# Substitutions in a minibinder against a DUF4174 domain-containing protein

The target was a DUF4174 domain-containing protein, and the sequence used may represent a single domain of it.

Target sequence: MKKLTILILLMSWPLVSLAKGPNCYTWPMNMTMVWMKNEKIVDIQDLDESKTKIMQLASEKIKKDLYTQIYHFVFYDKNGNSYEVITKSQASYEECSMSDVNKYLISKNQVHQ

Starting minibinder, 82 residues: NQDIYDELLAEFREKVYAKTLAKGGQLSSSEIQKLWLDFKRKVKERLAERGKELSKEDEDRILHDFVRMVNAVADEEKAELQ

This is the structural model for those sequences.
């Protein structure tokens, strides 16, 4: 009884904390789409947004309610071309757009005709 | 609250168009951020008058709409210059 109660309490402690920093992928995602259009990489209306792959690579707390977040995006256009971008931005639980978004095009993969 | 979002998006379309025309081209990332923050502040003010808060789902949707509007204005301005 006593050991089982302690085990249940210990197992539940980490599960109560779901705070991994805010979920703020939409700010860097949308700013990257604008940036790709502005840089003439791909027009936003040529993207198939339903296929966009999103991964948060890092979320580092740098002070109370401020996080530096790194995202990995793979965008696909309607011809099957892909565009891999890494982003860096700052976010809080109160505001996802705490900073501008740094964007780094990692790869551009064109499907041959 | 779609009426608030639609009304403010229309207001900001005119602001975005004026700034795009004055610049002679597409707005920079930092210019868009400043306009987005001002737009969202006004949305929050209008919602607060109704005793409401901006939900995460609505924020994501209006960000998507805002960015699309910025791009559409840039295309429209380019077409009018030629």
């Amino acid at each position: 009884m006593k050991k089982l109660t302690i085990l249940i309490l210990l197992m539940s402690w980490p599960l109560v904390s779901l705070a991994k920093g805010p979920n703020c992928y939409t700010w860097p995602m949308n700013m990257t789409m604008v940036w790709m259009k502005n840089e003439k990489i791909v027009d936003i209306q040529d993207l198939d947004e339903s296929k966009t792959k999103i991964m948060q690579l890092a979320s580092e707390k740098i002070k109370k309610d401020l996080y530096t977040q790194i995202y990995h995006f793979v965008f696909y256009d309607k011809n099957g071309n892909s565009y891999e971008v890494i982003t860096k931005s700052q976010a809080s639980y109160e505001e996802c757009s705490m900073s501008d978004v740094n964007k780094y095009l990692i790869s551009k993969n064109q499907v041959h005709q | 609250n779609q009426d608030i979002y639609d009304e403010l998006l229309a207001e900001f379309r005119e602001k975005v168009y004026a700034k795009t025309l004055a610049k002679g081209g597409q707005l920079s990332s930092s210019e868009i951020q400043k306009l987005w923050l001002d737009f969202k502040r006004k949305v929050k003010e209008r919602l607060a008058e109704r005793g409401k808060e901006l939900s995460k789902e609505d924020e994501d949707r209006i960000l998507h709409d805002f960015v699309r509007m910025v791009n559409a204005v840039a295309d429209e301005e380019k077409a009018e210059l030629q």

The site on the target had a helical face, including Thr26, Trp27, Asn30, Met31, Val34, Lys37, Ile44 and Glu49, beside an acidic loop running from Glu94 to Asp100. The binder met it mainly through helices 2 and 3. All structures, and all judgments of whether a substitution strengthened, weakened or maintained binding, came from computation rather than measurement. Each design was built from the best one so far, called the reference, and compared with it.

## Q33Y

Gln33, in binder helix 2, lay against target Trp27 and hydrogen-bonded to the backbone of Ser97 and Asp100. Given Q33Y, the design was expected to fall far short of the reference in binding. No reliable pose emerged, so new contacts could not be assigned. A rigid ring probably could not reproduce the amide's bonds to the loop.

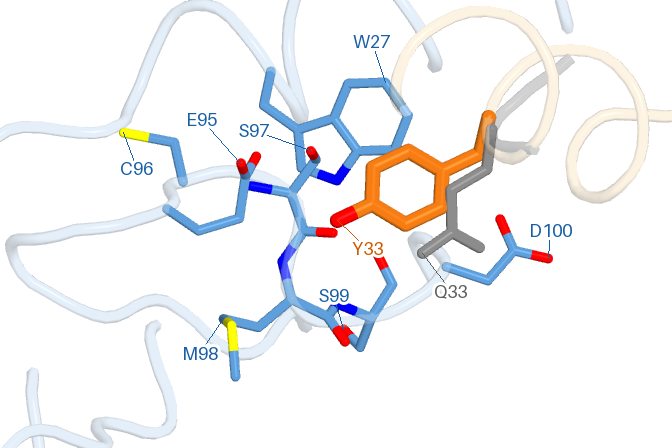
Q33Y laid onto the reference pose, with the old side chain in gray, the new one in orange, and target Trp27 and Glu95 through Asp100 in blue. Dashes in these pictures mark polar contacts in a single prediction; the text follows the consensus of the predictions, so the two can differ.

## I32E

Binder Ile32, in helix 2, rested on target Met31 and Val34. Where I32E was made, predicted affinity slipped. Glu32 still reached Met31 but not Val34, and the backbone hydrogen bond from binder Leu27 to target Asn38 disappeared. A carboxylate is costly to remove from water, and this nonpolar patch probably offered little in return.

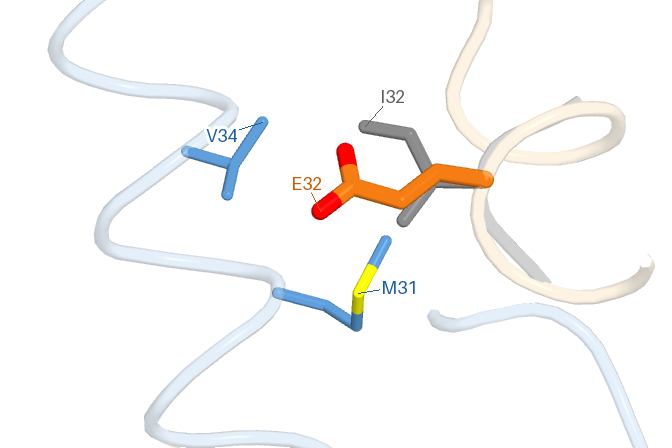
I32E beside target Met31 and Val34.

## D60A

Asp60, in binder helix 3, touched target Thr26 and hydrogen-bonded to it. Following D60A, modelled binding was essentially unaltered, and the substitution was not kept. Ala60 only grazed Thr26, and hydrogen bonds from binder Leu27 to target Asn38 and binder Ser29 to target Asp100 were also lost. These polar contacts apparently contributed little, perhaps because water could replace them.

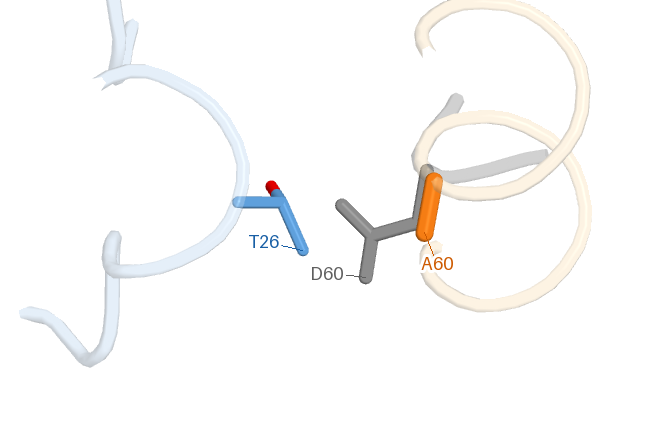
D60A next to target Thr26.

## Q33F

Phenylalanine replaced the binder glutamine that linked target Trp27 with the backbone of Ser97 and Asp100. For Q33F, the predicted direction of binding was steeply downward. The binder could not be placed with confidence. A phenyl ring has no polar group to offer the loop backbone, and its rigid shape may also have fitted poorly.

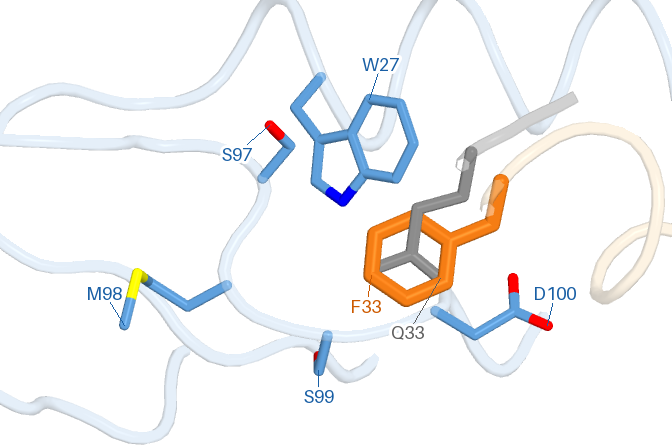
Q33F with target Trp27 and Ser97 through Asp100.

## W36I

Binder Trp36, in helix 2, pressed against target Trp27 and hydrogen-bonded to Ser97. The computed verdict on W36I was strongly destabilizing for binding. The design had no dependable bound arrangement. Isoleucine lacks both the broad face and the NH of an indole, so it probably could not bridge the target's helix and loop. Which loss mattered more remained unresolved.

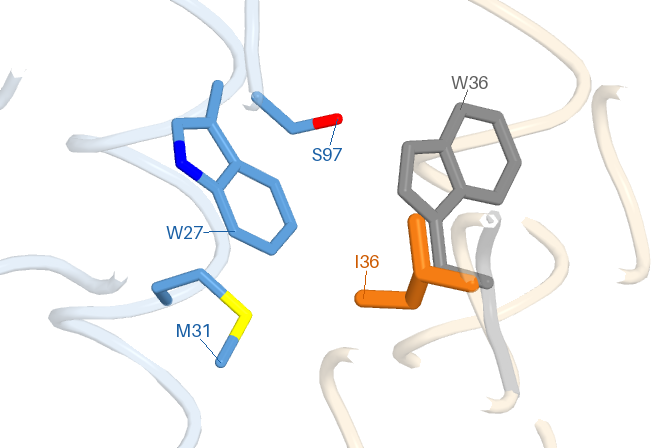
W36I superimposed on the reference pose, near target Trp27, Met31 and Ser97.

## Q33I

Isoleucine took the place of binder Gln33, between target Trp27 and the loop backbone. The Q33I substitution was predicted to reduce affinity greatly. The geometry of the complex was left uncertain. A short, branched, nonpolar side chain presumably lacked the reach and the hydrogen bonding that glutamine supplied.

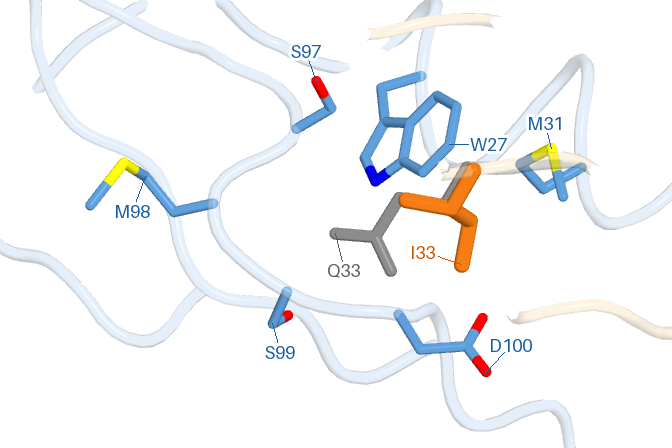
Q33I overlaid on the reference pose, with target Trp27, Met31 and Ser97 through Asp100.

## L63Y

Leu63, in binder helix 3, nestled among target Thr26, Trp27 and Asn30. Given L63Y, the design was expected to trail the reference in binding by a wide margin. There was no trustworthy pose to inspect, but a long, flat ring may have been too much for a space that accommodated leucine.

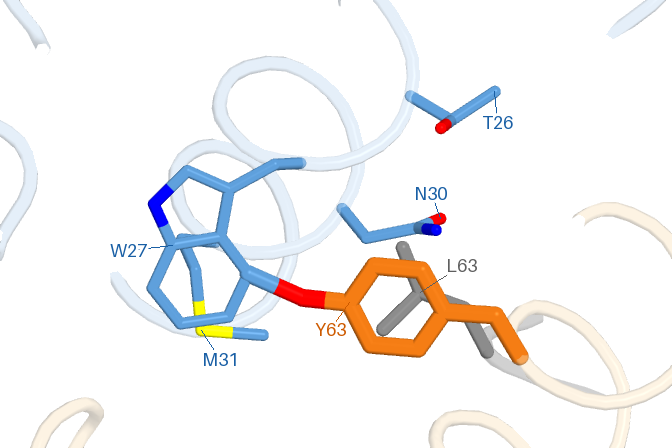
L63Y among target Thr26, Trp27, Asn30 and Met31.

## H64Y

Binder His64, in helix 3, formed a hydrogen bond with target Glu49. Where H64Y was made, computed affinity dropped sharply. No convincing bound position was found. Tyrosine carries its polar group farther from the backbone than histidine does, which may have been incompatible with the spacing here.

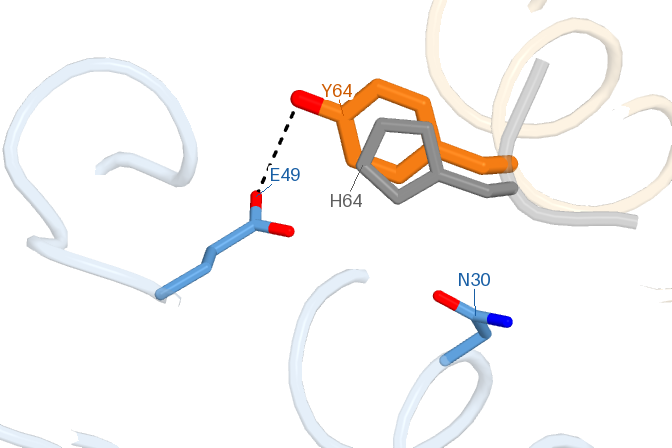
H64Y near target Asn30 and Glu49.

## Q33E

This substitution kept the shape of binder Gln33, which contacted target Trp27 and the loop backbone, while making it negative. Following Q33E, predicted binding was reduced. Glu33 touched target Trp27 and Met31 and formed a salt bridge with Lys103, but it lost the backbone hydrogen bonds and sat near the similarly charged Asp100.

Other contacts shifted too: binder Ser29 lost its hydrogen bonds to the target, while binder Lys40 and Lys44 gained contacts with target Ser97 and Glu95, respectively. Glutamate fared less badly than the rings or isoleucine, suggesting that a flexible, polar chain suited the position but needed a hydrogen-bond donor.

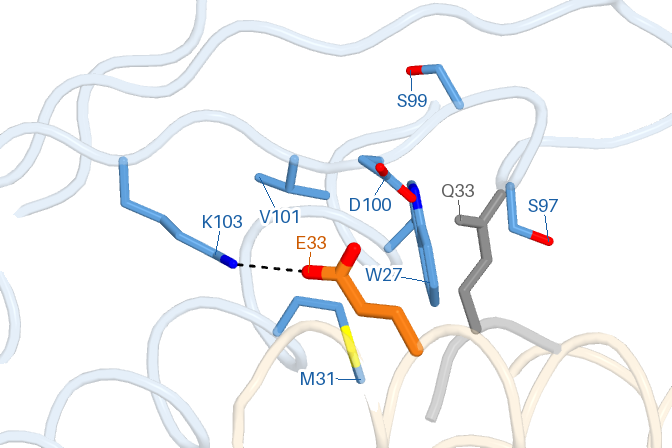
Q33E with nearby target residues including Trp27, Met31, Asp100 and Lys103.

## R68K

Arg68, in binder helix 3, leaned on target Ile44 and formed a salt bridge with Glu49. For R68K, the predicted direction of binding was upward, and this design became the reference.

Lys68 made no such bridge and only brushed Ile44. Binder His64 gained packing against target Asn30 and Glu49, while binder Leu27 lost its bond to Asn38 and binder Asn71 its contact with Ile44. The smaller lysine may have let His64 settle closer, though the contacts did not clearly explain the gain.

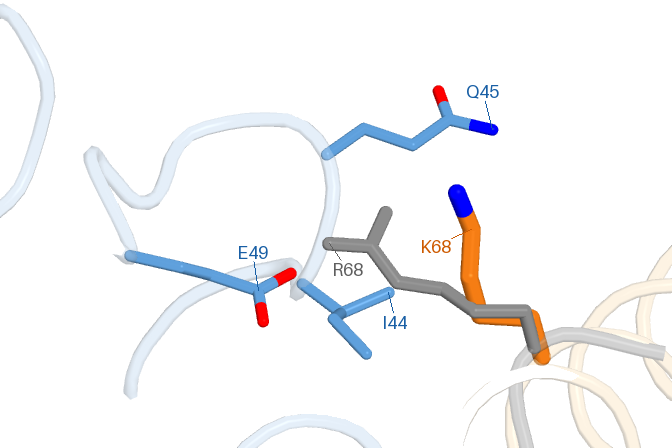
R68K beside target Ile44, Gln45 and Glu49.

## S30Y

Binder Ser30, early in helix 2, had only marginal contact with target Asp100. The computed verdict on S30Y was roughly neutral for binding, and serine was retained. Tyr30 was equally peripheral, so its extra bulk probably found neither an obstacle nor a useful surface.

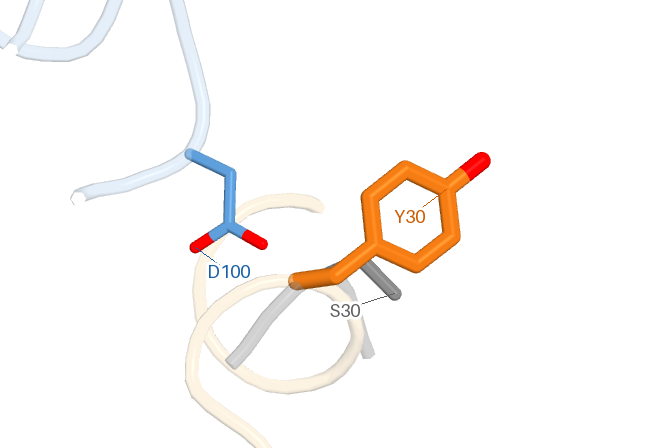
S30Y near target Asp100.

## Q33R

In the reference, binder Gln33 contacted target Trp27 and Ser99 and bonded to the backbone of Ser97 and Asp100. The Q33R substitution was predicted to enhance affinity, making R68K+Q33R the reference.

Arg33 lay along Trp27, Ser99 and Asp100 and hydrogen-bonded to the backbone of Ser97 and Met98. Like glutamine, arginine carries donors at the end of a flexible chain, a combination missing from tyrosine, phenylalanine, isoleucine and glutamate. Its positive charge probably also suited the acidic loop, although it formed no salt bridge in this model.

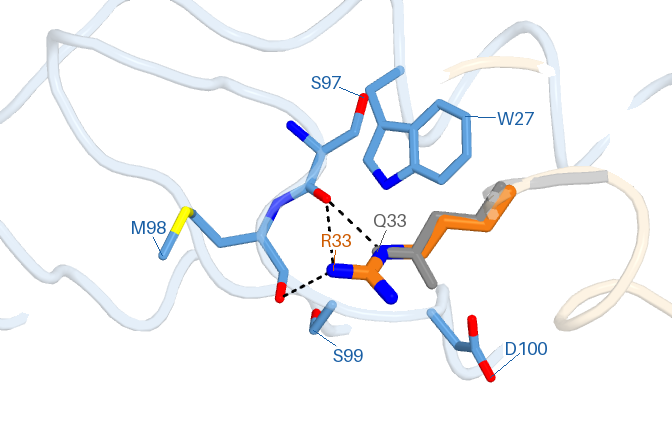
Q33R with target Trp27 and Ser97 through Asp100.

## L27G

Leu27, in the binder loop before helix 2, by now scarcely reached target Asn38. Given L27G, the design was expected to bind less well than the reference. Gly27 made similarly faint contact, and binder Ser29 lost its hydrogen bond to target Lys103. The cost was plausibly indirect, since glycine can loosen a loop that positions neighboring residues.

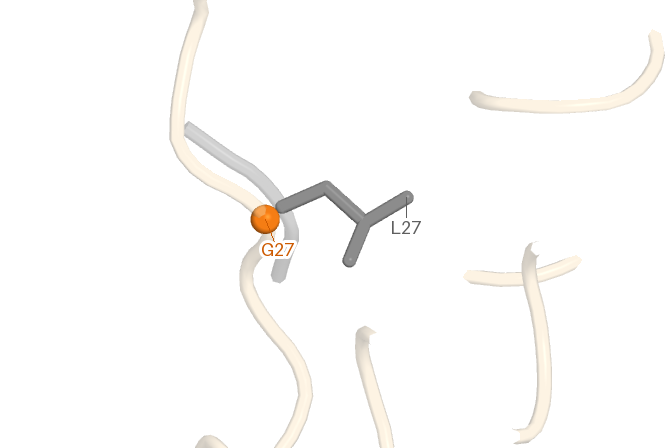
L27G in the binder, with no target residue close enough to be drawn.

## S29E

Binder Ser29, in helix 2, hydrogen-bonded to target Lys103. Where S29E was made, predicted affinity was approximately preserved, and the reference stood.

Glu29 formed a salt bridge with Lys103, bonded to the backbone of target Val101, and touched Met31, Asp100 and Val101. Binder Arg33 also gained a salt bridge with Asp100. However, Glu29 brought its negative charge close to that aspartate, and binder Trp36 lost its bond to target Ser97. The gains and costs may have cancelled.

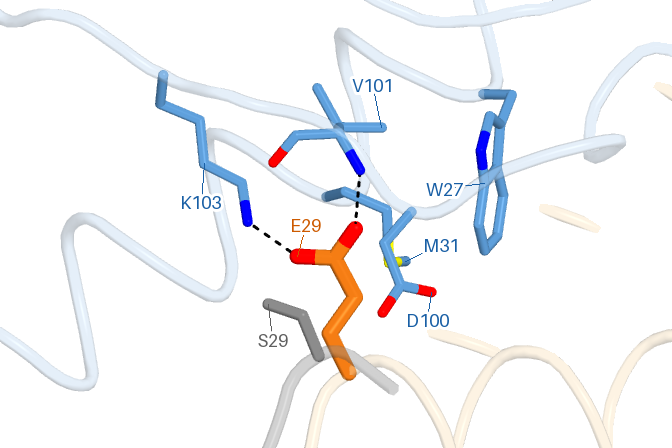
S29E among target Trp27, Met31, Asp100, Val101 and Lys103.

## N71M

Asn71, in binder helix 3, lay against target Lys37 and near Ile44. Following N71M, modelled binding was enhanced, and R68K+Q33R+N71M became the reference. Met71 contacted both residues and extended to target Val34. A flexible, nonpolar side chain probably matched this patch, formed by two aliphatic residues and a lysine's hydrocarbon stem, better than a short amide did.

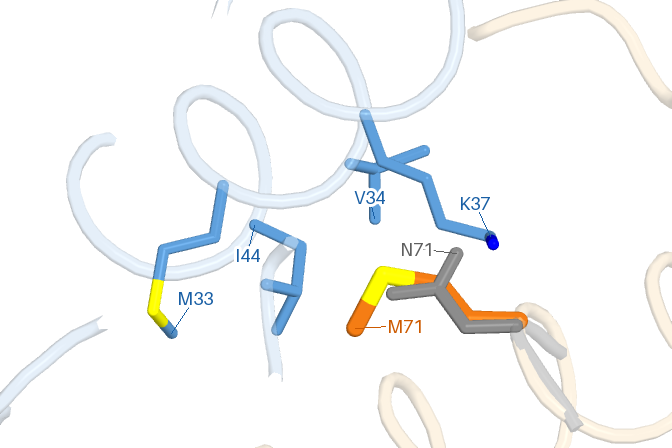
N71M beside target Met33, Val34, Lys37 and Ile44.

## L63F

Phenylalanine replaced binder Leu63 among target Thr26, Trp27 and Asn30. For L63F, the predicted direction of binding was downward, so leucine stayed.

Phe63 kept the same neighbors, but binder Arg33 shifted toward target Ser97, losing its bond to the Met98 backbone and its packing with Ser99 and Asp100. Both binder positions touched target Trp27, so added bulk at one may have disturbed the other. Together with L63Y, this suggested limited room for a ring.

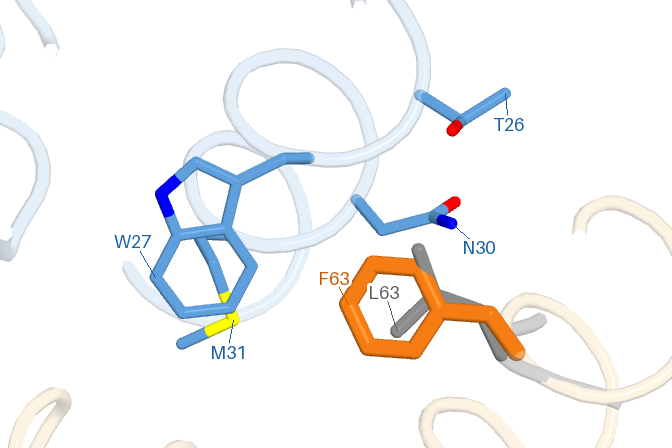
L63F among target Thr26, Trp27, Asn30 and Met31.

## H64Y on R68K+Q33R+N71M

In this background, binder His64 sat against target Asn30 and Glu49 and hydrogen-bonded to the latter. The computed verdict on H64Y was severely destabilizing for binding, as it had been in the starting design.

This time a pose was available. Tyr64 kept the Glu49 contacts and reached target Met33 and Ile44, but left Asn30. Histidine's compact fit may have mattered, although these changes did not account for so large a decline.

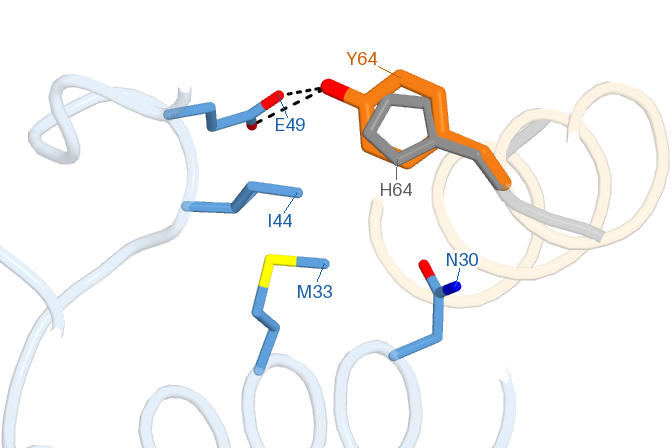
H64Y with target Asn30, Met33, Ile44 and Glu49.

## L37K

Binder Leu37, in helix 2, rested against target Glu95. The L37K substitution was predicted to be about neutral for affinity and was not carried forward. Lys37 only skimmed Glu95 and Ser97 and formed no salt bridge, while binder Glu59 no longer lay close to Glu95. Relief of that repulsion may have offset the lost packing.

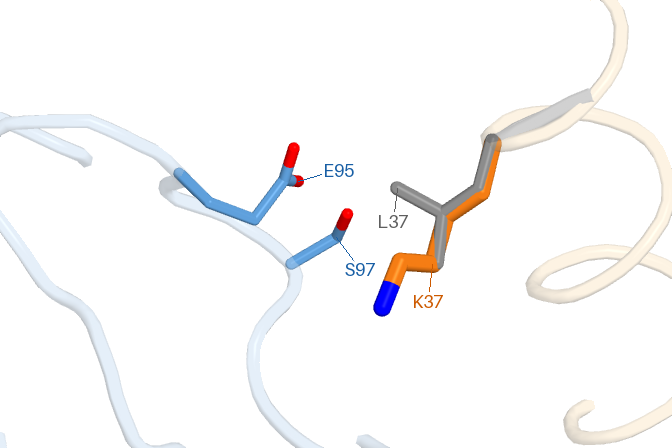
L37K near target Glu95 and Ser97.

## R68K+Q33R+N71M

The best design overall carried R68K+Q33R+N71M and was predicted to bind far better than the start, with a confidently modelled interface.

Final sequence: NQDIYDELLAEFREKVYAKTLAKGGQLSSSEIRKLWLDFKRKVKERLAERGKELSKEDEDRILHDFVKMVMAVADEEKAELQ

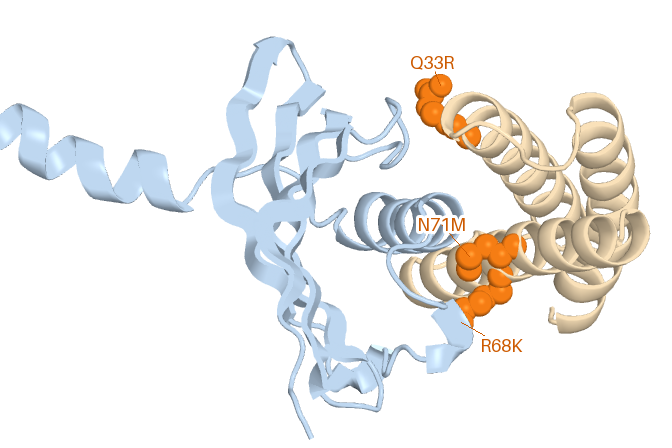
The whole final complex, with the target in pale blue, the binder in pale orange, and the side chains of binder Arg33, Lys68 and Met71 as orange spheres.

## What the predictions favored

The interface centered on target Trp27 and the adjacent acidic loop. There the predictions favored a flexible hydrogen-bond donor at binder position 33, with arginine the best tried, alongside the broad indole of Trp36 and the compact aliphatic Leu63. Around target Val34, they favored nonpolar side chains at binder Ile32 and Met71. Near target Glu49, histidine was preferred to tyrosine at binder position 64, and lysine to arginine at 68. Salt bridges from binder Lys40 to target Glu95 and binder Asp75 to target Lys37 persisted, but their value was not tested.

The predictions argued against aromatic residues at binder positions 33 and 63, isoleucine at 33 or 36, tyrosine at 64, glutamate at 32 or 33, and glycine at 27. Positions 29, 30, 37 and 60 each tolerated the one substitution tried. Overall, side-chain fit and hydrogen bonds to the target's loop backbone appeared to be better guides to predicted binding than added salt bridges.